Mutating a nanobody against an IDEAL domain-containing protein

The target is an IDEAL domain-containing protein from Bacillaceae.

Target sequence: MYKNGFARSQMARSMSRETFLKYVATTIERQLQEWNASYAVVVLKLTDYHVWVNGTEEYYELSVAVDELEQLQKSSPYALDRHIWRLLQNQGLSIEKGYGDYIEFVMQ

Starting nanobody, numbered sequentially along the chain: QLQLVESGGGLVQAGGSMRLSCAASGSIKRYAMGWHRQAPGKQRELVAAILKEKHRYDDSVKGRFTISRDNTKNTVYLQMNSLKVEDTAVYYCARFLTLIEDDNYWGQGTQVTVSS

This is the structural model for those sequences.
Amino acid sequence: MYKNGFARSQMARSMSRETFLKYVATTIERQLQEWNASYAVVVLKLTDYHVWVNGTEEYYELSVAVDELEQLQKSSPYALDRHIWRLLQNQGLSIEKGYGDYIEFVMQ
Amino acid sequence: QLQLVESGGGLVQAGGSMRLSCAASGSIKRYAMGWHRQAPGKQRELVAAILKEKHRYDDSVKGRFTISRDNTKNTVYLQMNSLKVEDTAVYYCARFLTLIEDDNYWGQGTQVTVSS
């Protein structure tokens, strides 16, 4: 994972929105698993995209509208990550120090 | 290797009901499970998904279909009520992706045909 966002910007520019969302969801899953290996993240494609985060005792759900996803993907390297982390945090997920500088960059 | 086997499909008149079952060869307790369908000439689309007590439905089936699971039997169900001709499709059971897996596990599918 690249710390300064250059590689992430290239991915955002080249990937379809569904592929980019899955990549970001996988990145979030990896970070969650560093804190607790039982976490899993699932992306559901319905009218909007739904993201389920399942842990041992807790679970979280959020949705991202298609046009919202497009805007986030085009905005800044970690805009989609930050959006998802904020929604999880607002539901009570504790955010701690992450892999490398990832959490620090995302949560600014 | 996880295997998923769908059953319960068949022919039914519009307005009727049908229940699909999906038997898994391994534990489904911690995984999101779902039903997709593929009508002739269309892409496979998500119909319903379940994770623990959470469930989501495609708008076209909301209020008519109910997804449920029995973790002790490793089985997922889809109760389909008030069936319409447009519900005609092959229905596939799936266990959703995790970090380690690249693709969903899929069953072979079961045909549901709704006649007017």

All structures and binding changes here are computed by a model that evaluates predicted interfaces, and none is measured.

What happens when R56Y, Y57L and L97D are made together? In the nanobody's CDR2, Arg56 lies against target His50 and Trp52 and forms a salt bridge with Glu61, while Tyr57 grazes target Leu46. Leu97 in CDR3 has no lasting contact.

Prediction: The mutant is strongly disfavored by the calculation, so the starting design remains the baseline. No reliable bound arrangement emerges, and the loss cannot be assigned to any one mutation.

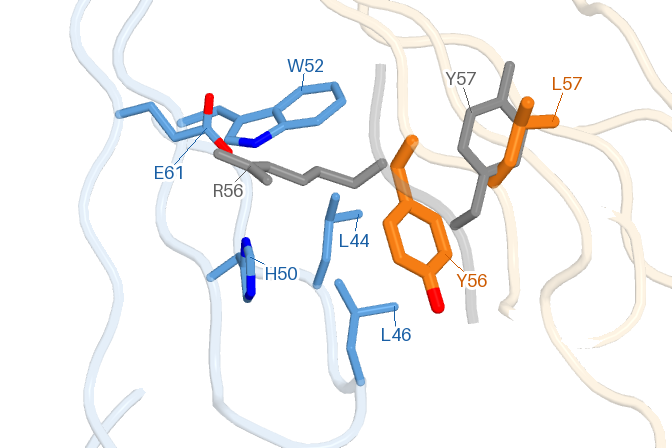
R56Y and Y57L near target Leu46, His50, Trp52 and Glu61, with old side chains in gray, new ones in orange and target residues in blue. The close-ups each come from a single predicted structure, whose polar contacts are dashed; only those that persist from model to model count as bonds in the text.

How does E53P affect the complex? Glu53, in CDR2, only brushes target Tyr59.

Prediction: It is predicted to destabilize the complex. Pro53 rests more fully against Tyr59, but the nanobody's Arg56 loses its packing with target His50. Proline restricts the backbone, so it may reshape the loop at a cost greater than the new contact repays.

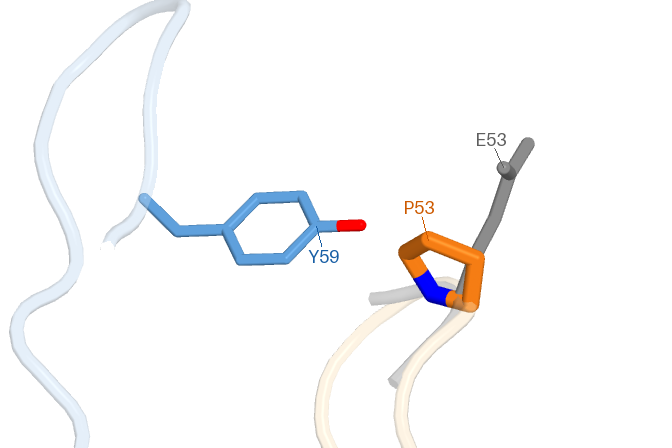
E53P beside target Tyr59.

What does A32W do? Ala32 in CDR1 sits against Val42 and Trp52 on the target's strands.

Prediction: This mutant underperforms in silico by a wide margin. The model cannot place it on the target with confidence. A likely reason is that a space suited to a methyl group cannot hold an indole ring.

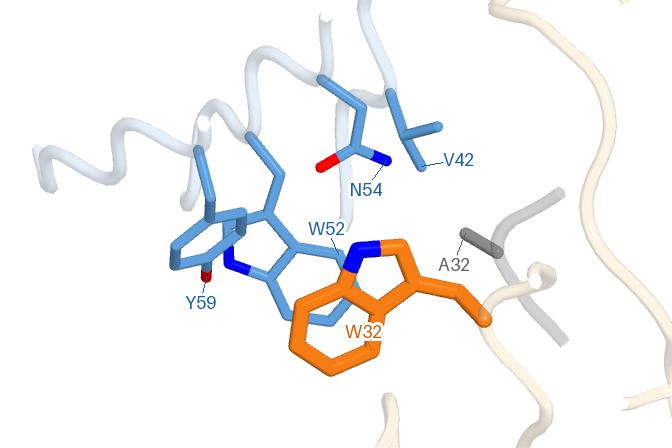
A32W with target Val42, Trp52, Asn54 and Tyr59.

Does R30K make a difference? Arg30 in CDR1 hydrogen bonds to the backbone of target Ser38, and its own backbone bonds to target Asn54.

Prediction: Computed binding is about the same, and the baseline stays. Lys30 only skims Asn54, and the nanobody's Lys52 loses its bond to the backbone of target Gly55. These polar contacts seem to add little, perhaps because water can replace them.

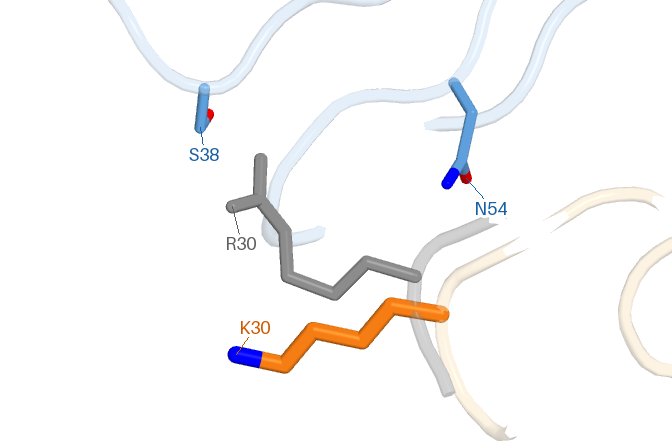
R30K with target Ser38 and Asn54.

What follows from combining R30N, K54R and R56A? Arg30 bonds to target Ser38 and Asn54, and Lys54 in CDR2 lies across target Trp52, Tyr59 and Glu61. Arg56 meets target His50 and Trp52 and pairs with Glu61.

Prediction: The combination is roughly neutral in silico and is not kept. Asn30 has no steady partner, Arg54 contacts Trp52 and Tyr59, and Ala56 retains Trp52. Elsewhere, nanobody Ala32, Lys52 and Leu99 lose contacts with target Trp52, Asn54 and Thr26, respectively. The contacts do not explain why so much loss costs so little.

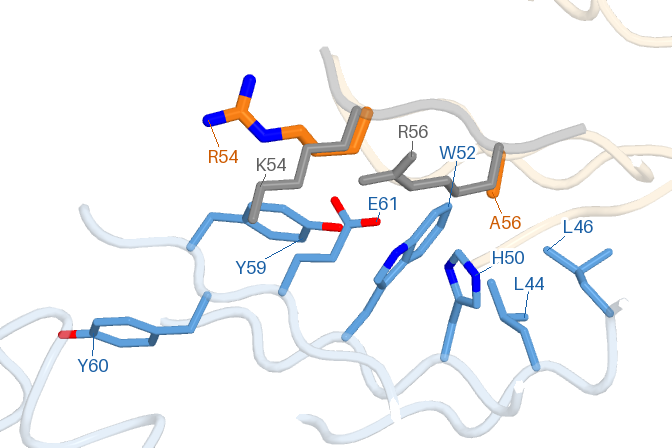
R56A and K54R near target His50, Trp52, Tyr59 and Glu61.

What about K54R alone? It replaces the lysine that rests on target Trp52, Tyr59 and Glu61.

Prediction: The calculation has no clear preference, and lysine stays. Arg54 packs against only Tyr59, while nanobody Arg30 and Lys52 lose hydrogen bonds to target Asn54 and Gly55, respectively. One long, positive side chain appears to serve about as well as the other.

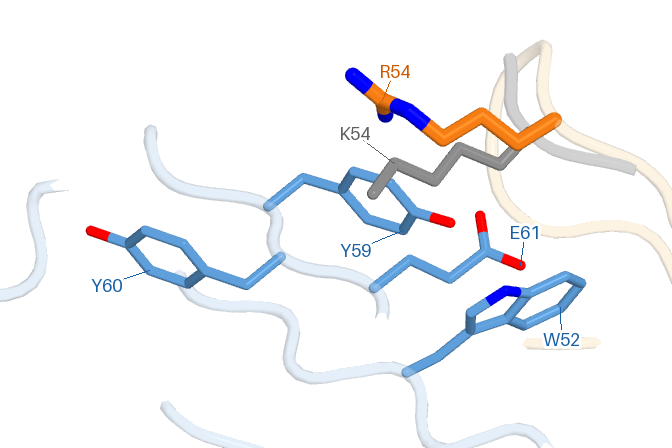
K54R with target Trp52, Tyr59, Tyr60 and Glu61.

How does the nanobody respond to K52G? Its Lys52, in CDR2, hydrogen bonds to target Asn54 and the Gly55 backbone, and leans on Tyr59.

Prediction: Modelled binding hardly moves, leaving the baseline in place. Gly52 just reaches Tyr59, nanobody Lys54 gains a salt bridge to target Glu61, and Ala32 loses its packing with target Val42. The new bridge or a more flexible loop may offset the lost bonds.

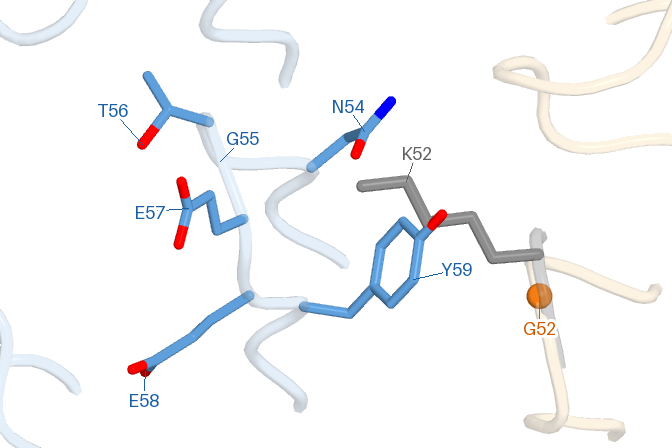
K52G beside the target stretch from Asn54 to Tyr59.

What is the effect of D58E? Asp58 in CDR2 makes only glancing contact with target Leu46.

Prediction: The mutant performs much like the baseline in silico and is set aside. Glu58 brushes target Leu46 and Thr47, and nanobody Lys52 loses its bond to target Gly55. A slightly longer acid probably matters little at the edge of the interface.

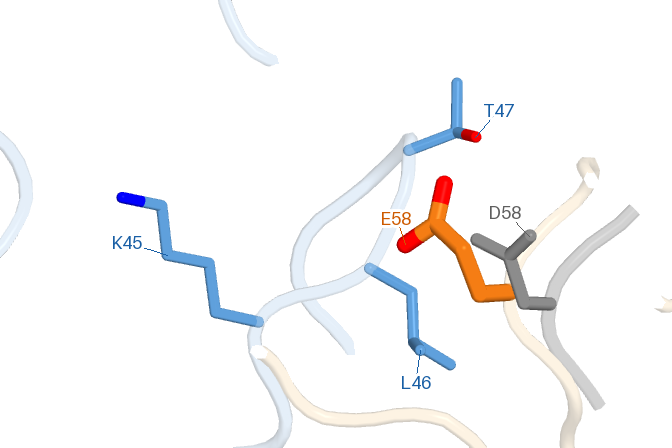
D58E near target Lys45, Leu46 and Thr47.

What does A49W bring? Ala49 in CDR2 nestles against target Leu44 and Trp52.

Prediction: It is predicted to diminish binding sharply. No dependable docked structure results. As at nanobody position 32, the alanine probably lets the two surfaces approach closely, whereas tryptophan would hold them apart.

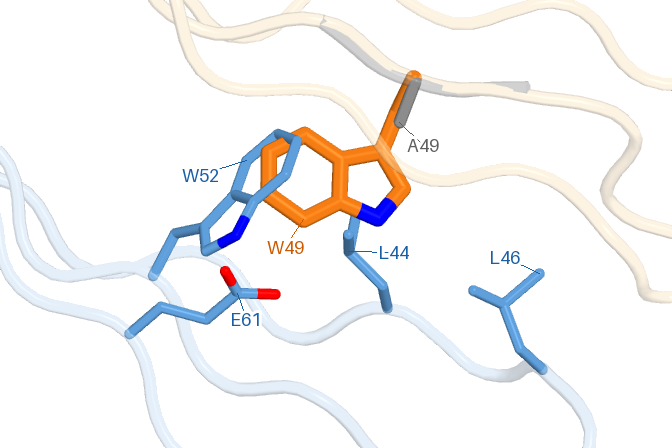
A49W, laid onto the earlier design's pose, with target Leu44, Leu46, Trp52 and Glu61.

How do A32W, L51Q and K52N fare together? Ala32 touches target Val42 and Trp52, and Leu51 in CDR2 touches target Trp52 and Asn54. Lys52 engages target Asn54, Gly55 and Tyr59.

Prediction: The calculation heavily disfavors this mutant, and its placement is too uncertain for contacts to be read. A32W is similarly damaging alone and could account for the result, so little can be concluded about the other mutations.

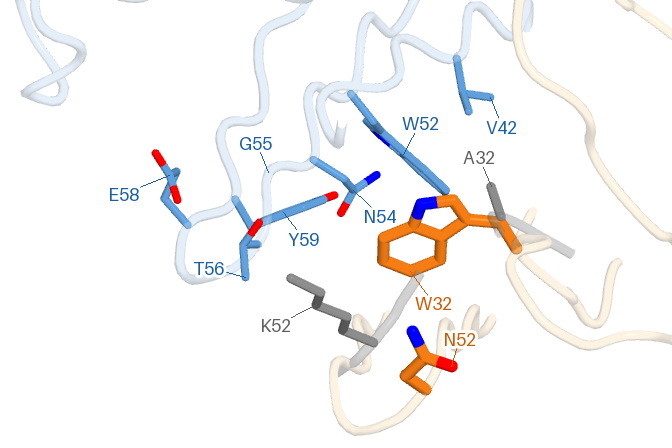
A32W and K52N near target Val42, Trp52, Asn54, Gly55 and Tyr59.

What happens with K54L? In the baseline, Lys54 stretches over target Trp52, Tyr59 and Glu61.

Prediction: K54L is predicted to boost binding, and this mutant becomes the baseline. Leu54 keeps the same partners, while in CDR3 the contact with target Thr26 passes from Leu99 to Ile100. The aromatic patch probably rewards nonpolar surface, which leucine supplies without the cost of partly burying a lysine or arginine charge.

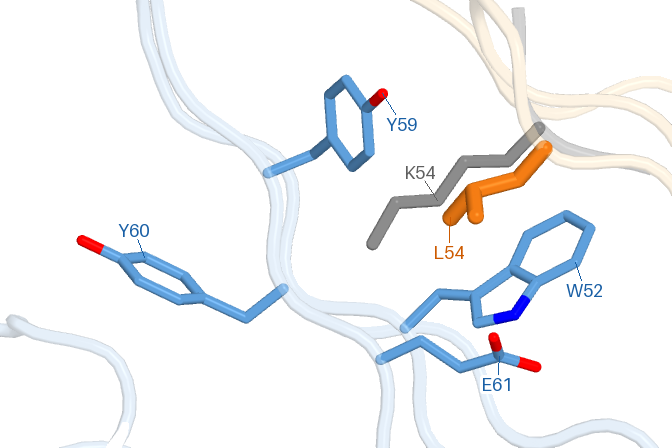
K54L with target Trp52, Tyr59, Tyr60 and Glu61.

With Leu54 in place, what does K52L do? Lys52 still bonds to target Asn54 and the Gly55 backbone and lies against Tyr59.

Prediction: The mutant underperforms in silico. Leu52 keeps the Tyr59 contact but loses the hydrogen bonds. Glycine also loses them, with little effect in the earlier baseline, so the penalty may come from setting a bulky, nonpolar group beside a polar target loop.

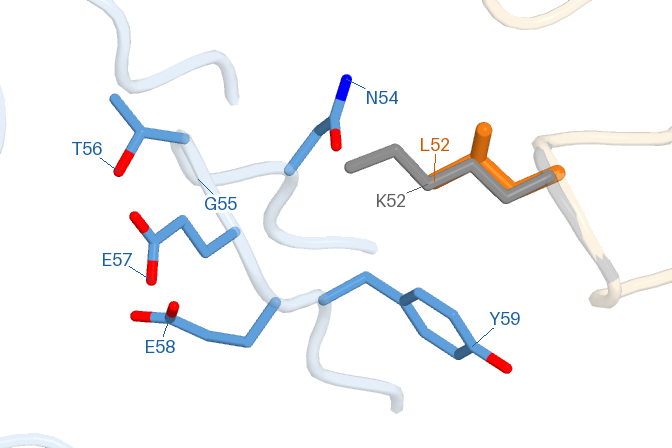
K52L beside the target stretch from Asn54 to Tyr59.

How does R56F compare with the baseline? Arg56 contacts target His50 and Trp52 and forms the salt bridge to Glu61.

Prediction: It is predicted to destabilize the complex severely, and no trustworthy binding geometry is found. The earlier neutral mutant containing R56A suggests that the lost charge is not the main cause. A rigid ring may fit poorly where flexible arginine can adjust, which would also agree with the result for the mutant containing R56Y.

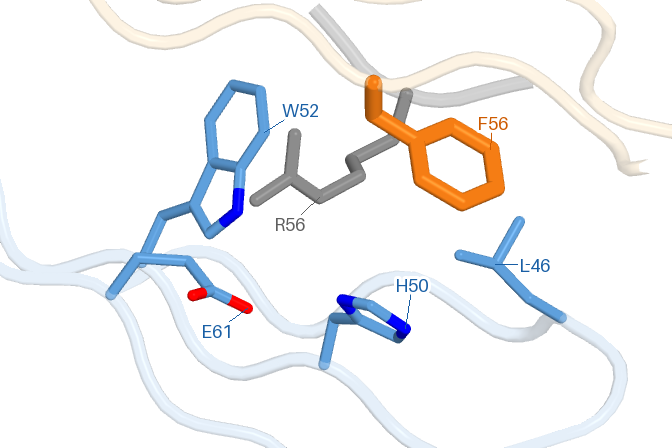
R56F with target Leu46, His50, Trp52 and Glu61.

And what of R56A on its own? It trims back the same arginine, whose target partners are His50, Trp52 and Glu61.

Prediction: Computed binding is essentially unchanged, so the baseline keeps arginine. Ala56 touches only Trp52, and nanobody Ile100 loses its packing with target Thr26. The salt bridge thus appears dispensable, which points to size or shape as the trouble with phenylalanine.

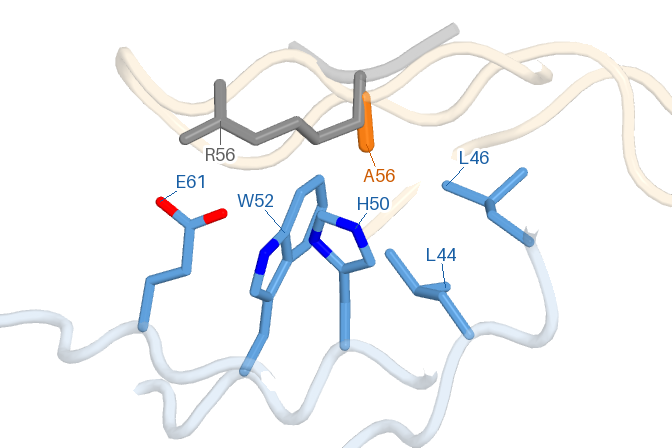
R56A with target Leu44, Leu46, His50, Trp52 and Glu61.

What comes of F96L, I100W and D102Q, all in CDR3? Phe96 sits on target Val42 and Leu44, Ile100 rests on target Thr26, and Asp102 grazes target Lys22.

Prediction: The mutant is about level with the baseline in silico and is not adopted. Leu96 makes only faint contact with Val42 and Leu44, Trp100 lies against target Glu18 and Val43, and Gln102 has no regular partner. The tryptophan's new packing may balance the looser fit at position 96, although the effects cannot be separated.

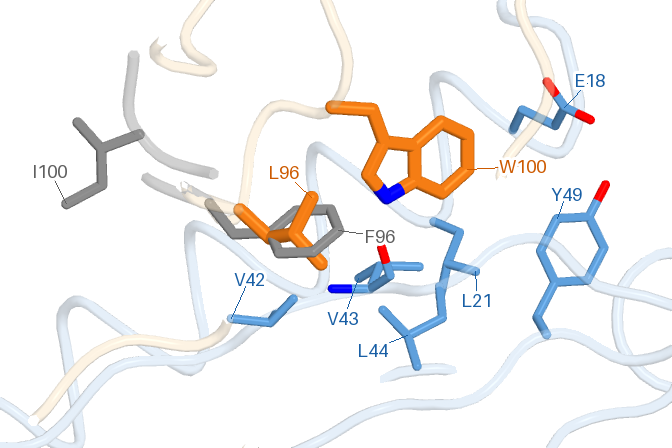
I100W and F96L, with the old binder laid onto the new pose, near target Glu18, Val42, Val43 and Leu44.

What results from R56A, L97Y and L99A together? Arg56 engages target His50, Trp52 and Glu61. In CDR3, Leu97 has no persistent contact and Leu99 lies against target Ala25 and Val43.

Prediction: The combination is favored by the calculation, and all three mutations join K54L in the baseline. Ala56 retains Trp52, and Tyr97 just brushes target Val42. Ala99 fits against target Ala25, Thr26 and Val41, and its backbone hydrogen bonds to Thr26, Glu29 and the backbone of Val41.

Nearby, nanobody Ile100 gains packing with target Arg30 and a backbone bond to Glu29, and the Glu101 backbone bonds to target Lys22. Nanobody Ala32 loses its packing with target Trp52. A smaller residue at 99 plausibly lets CDR3 settle against the target's helix and strand, but no mutant tests L99A alone.

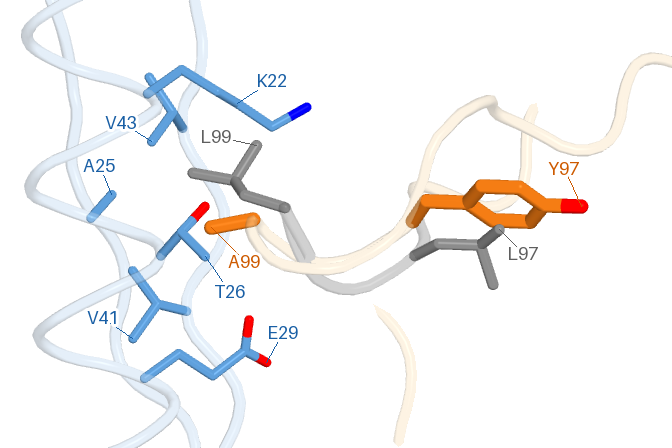
L99A and L97Y near target Lys22, Ala25, Thr26, Glu29 and Val41.

How does Y97G change things? Tyr97 has only a light contact with target Val42.

Prediction: This mutant outperforms the baseline in silico and takes its place. Gly97 also barely reaches Val42, but target Lys22 now forms a salt bridge with nanobody Asp102 in place of its bond to the Glu101 backbone. The benefit is probably indirect, with glycine giving CDR3 the room or flexibility to seat itself better.

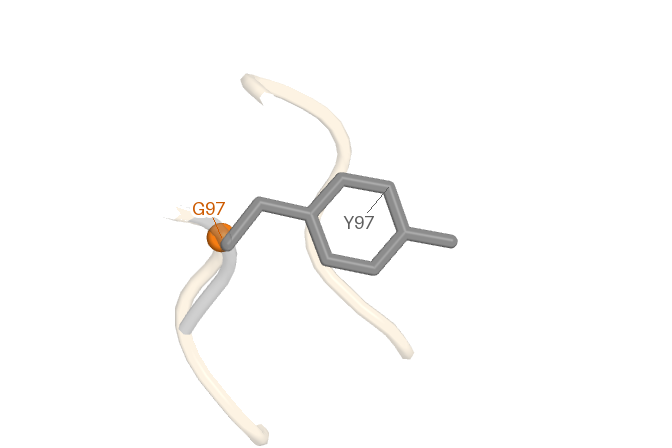
Y97G, with no target residue close enough to be drawn.

What do R30N, E53F and A56F do together? In this baseline, the nanobody's Arg30 backbone bonds to target Asn54, Glu53 rests on target Tyr59, and Ala56 touches target Trp52.

Prediction: They are predicted to diminish binding and are not kept. Asn30 only grazes Asn54, Phe53 lies on Tyr59, and Phe56 contacts target Leu46 and Trp52. Nanobody Ala49 loses its packing with target Leu44, and Asp59 its hydrogen bond to target Thr47. A ring at 56 may push these neighbors away, in line with R56F, though the other mutations could contribute.

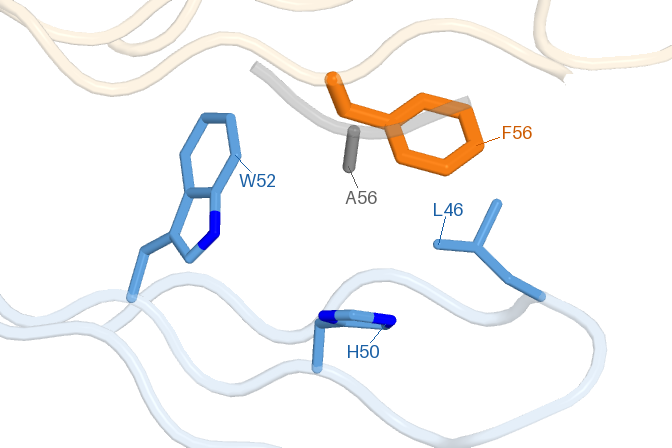
A56F with target Leu46, His50 and Trp52.

The best design overall carries K54L, R56A, L97G and L99A. The calculation strongly favors it over the starting nanobody, and its interface is predicted with confidence.

Final sequence: QLQLVESGGGLVQAGGSMRLSCAASGSIKRYAMGWHRQAPGKQRELVAAILKELHAYDDSVKGRFTISRDNTKNTVYLQMNSLKVEDTAVYYCARFGTAIEDDNYWGQGTQVTVSS

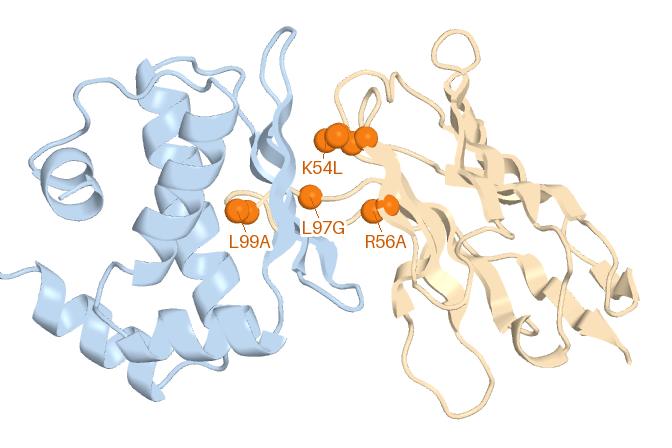
The whole final complex, with the target in pale blue, the nanobody in pale orange and side chains that differ from the start as orange spheres.

What does this target want from a binder? The predictions favor close, largely nonpolar cover of target Val42, Leu44, Trp52 and Tyr59. The nanobody provides it with small side chains at Ala32, Ala49 and Ala56 and larger hydrophobic ones at Leu46, Leu51, Leu54 and Phe96. Leucine is preferred to a positive residue at 54, while arginine does about as well as alanine at 56. Around this patch, nanobody Lys52 and Asp59 hydrogen bond to the target's loops.

The predictions also favor a CDR3 that lies close to the target's helix and Val41, with glycine at 97 and, in the best combination, alanine at 99. Thr98 and the backbone of residues 99 and 100 then bond to target Glu29, Ile100 packs along the helix, and Asp102 pairs with target Lys22. The changes the predictions argue against are tryptophan at nanobody position 32 or 49, an aromatic ring at 56, proline at 53 and leucine at 52.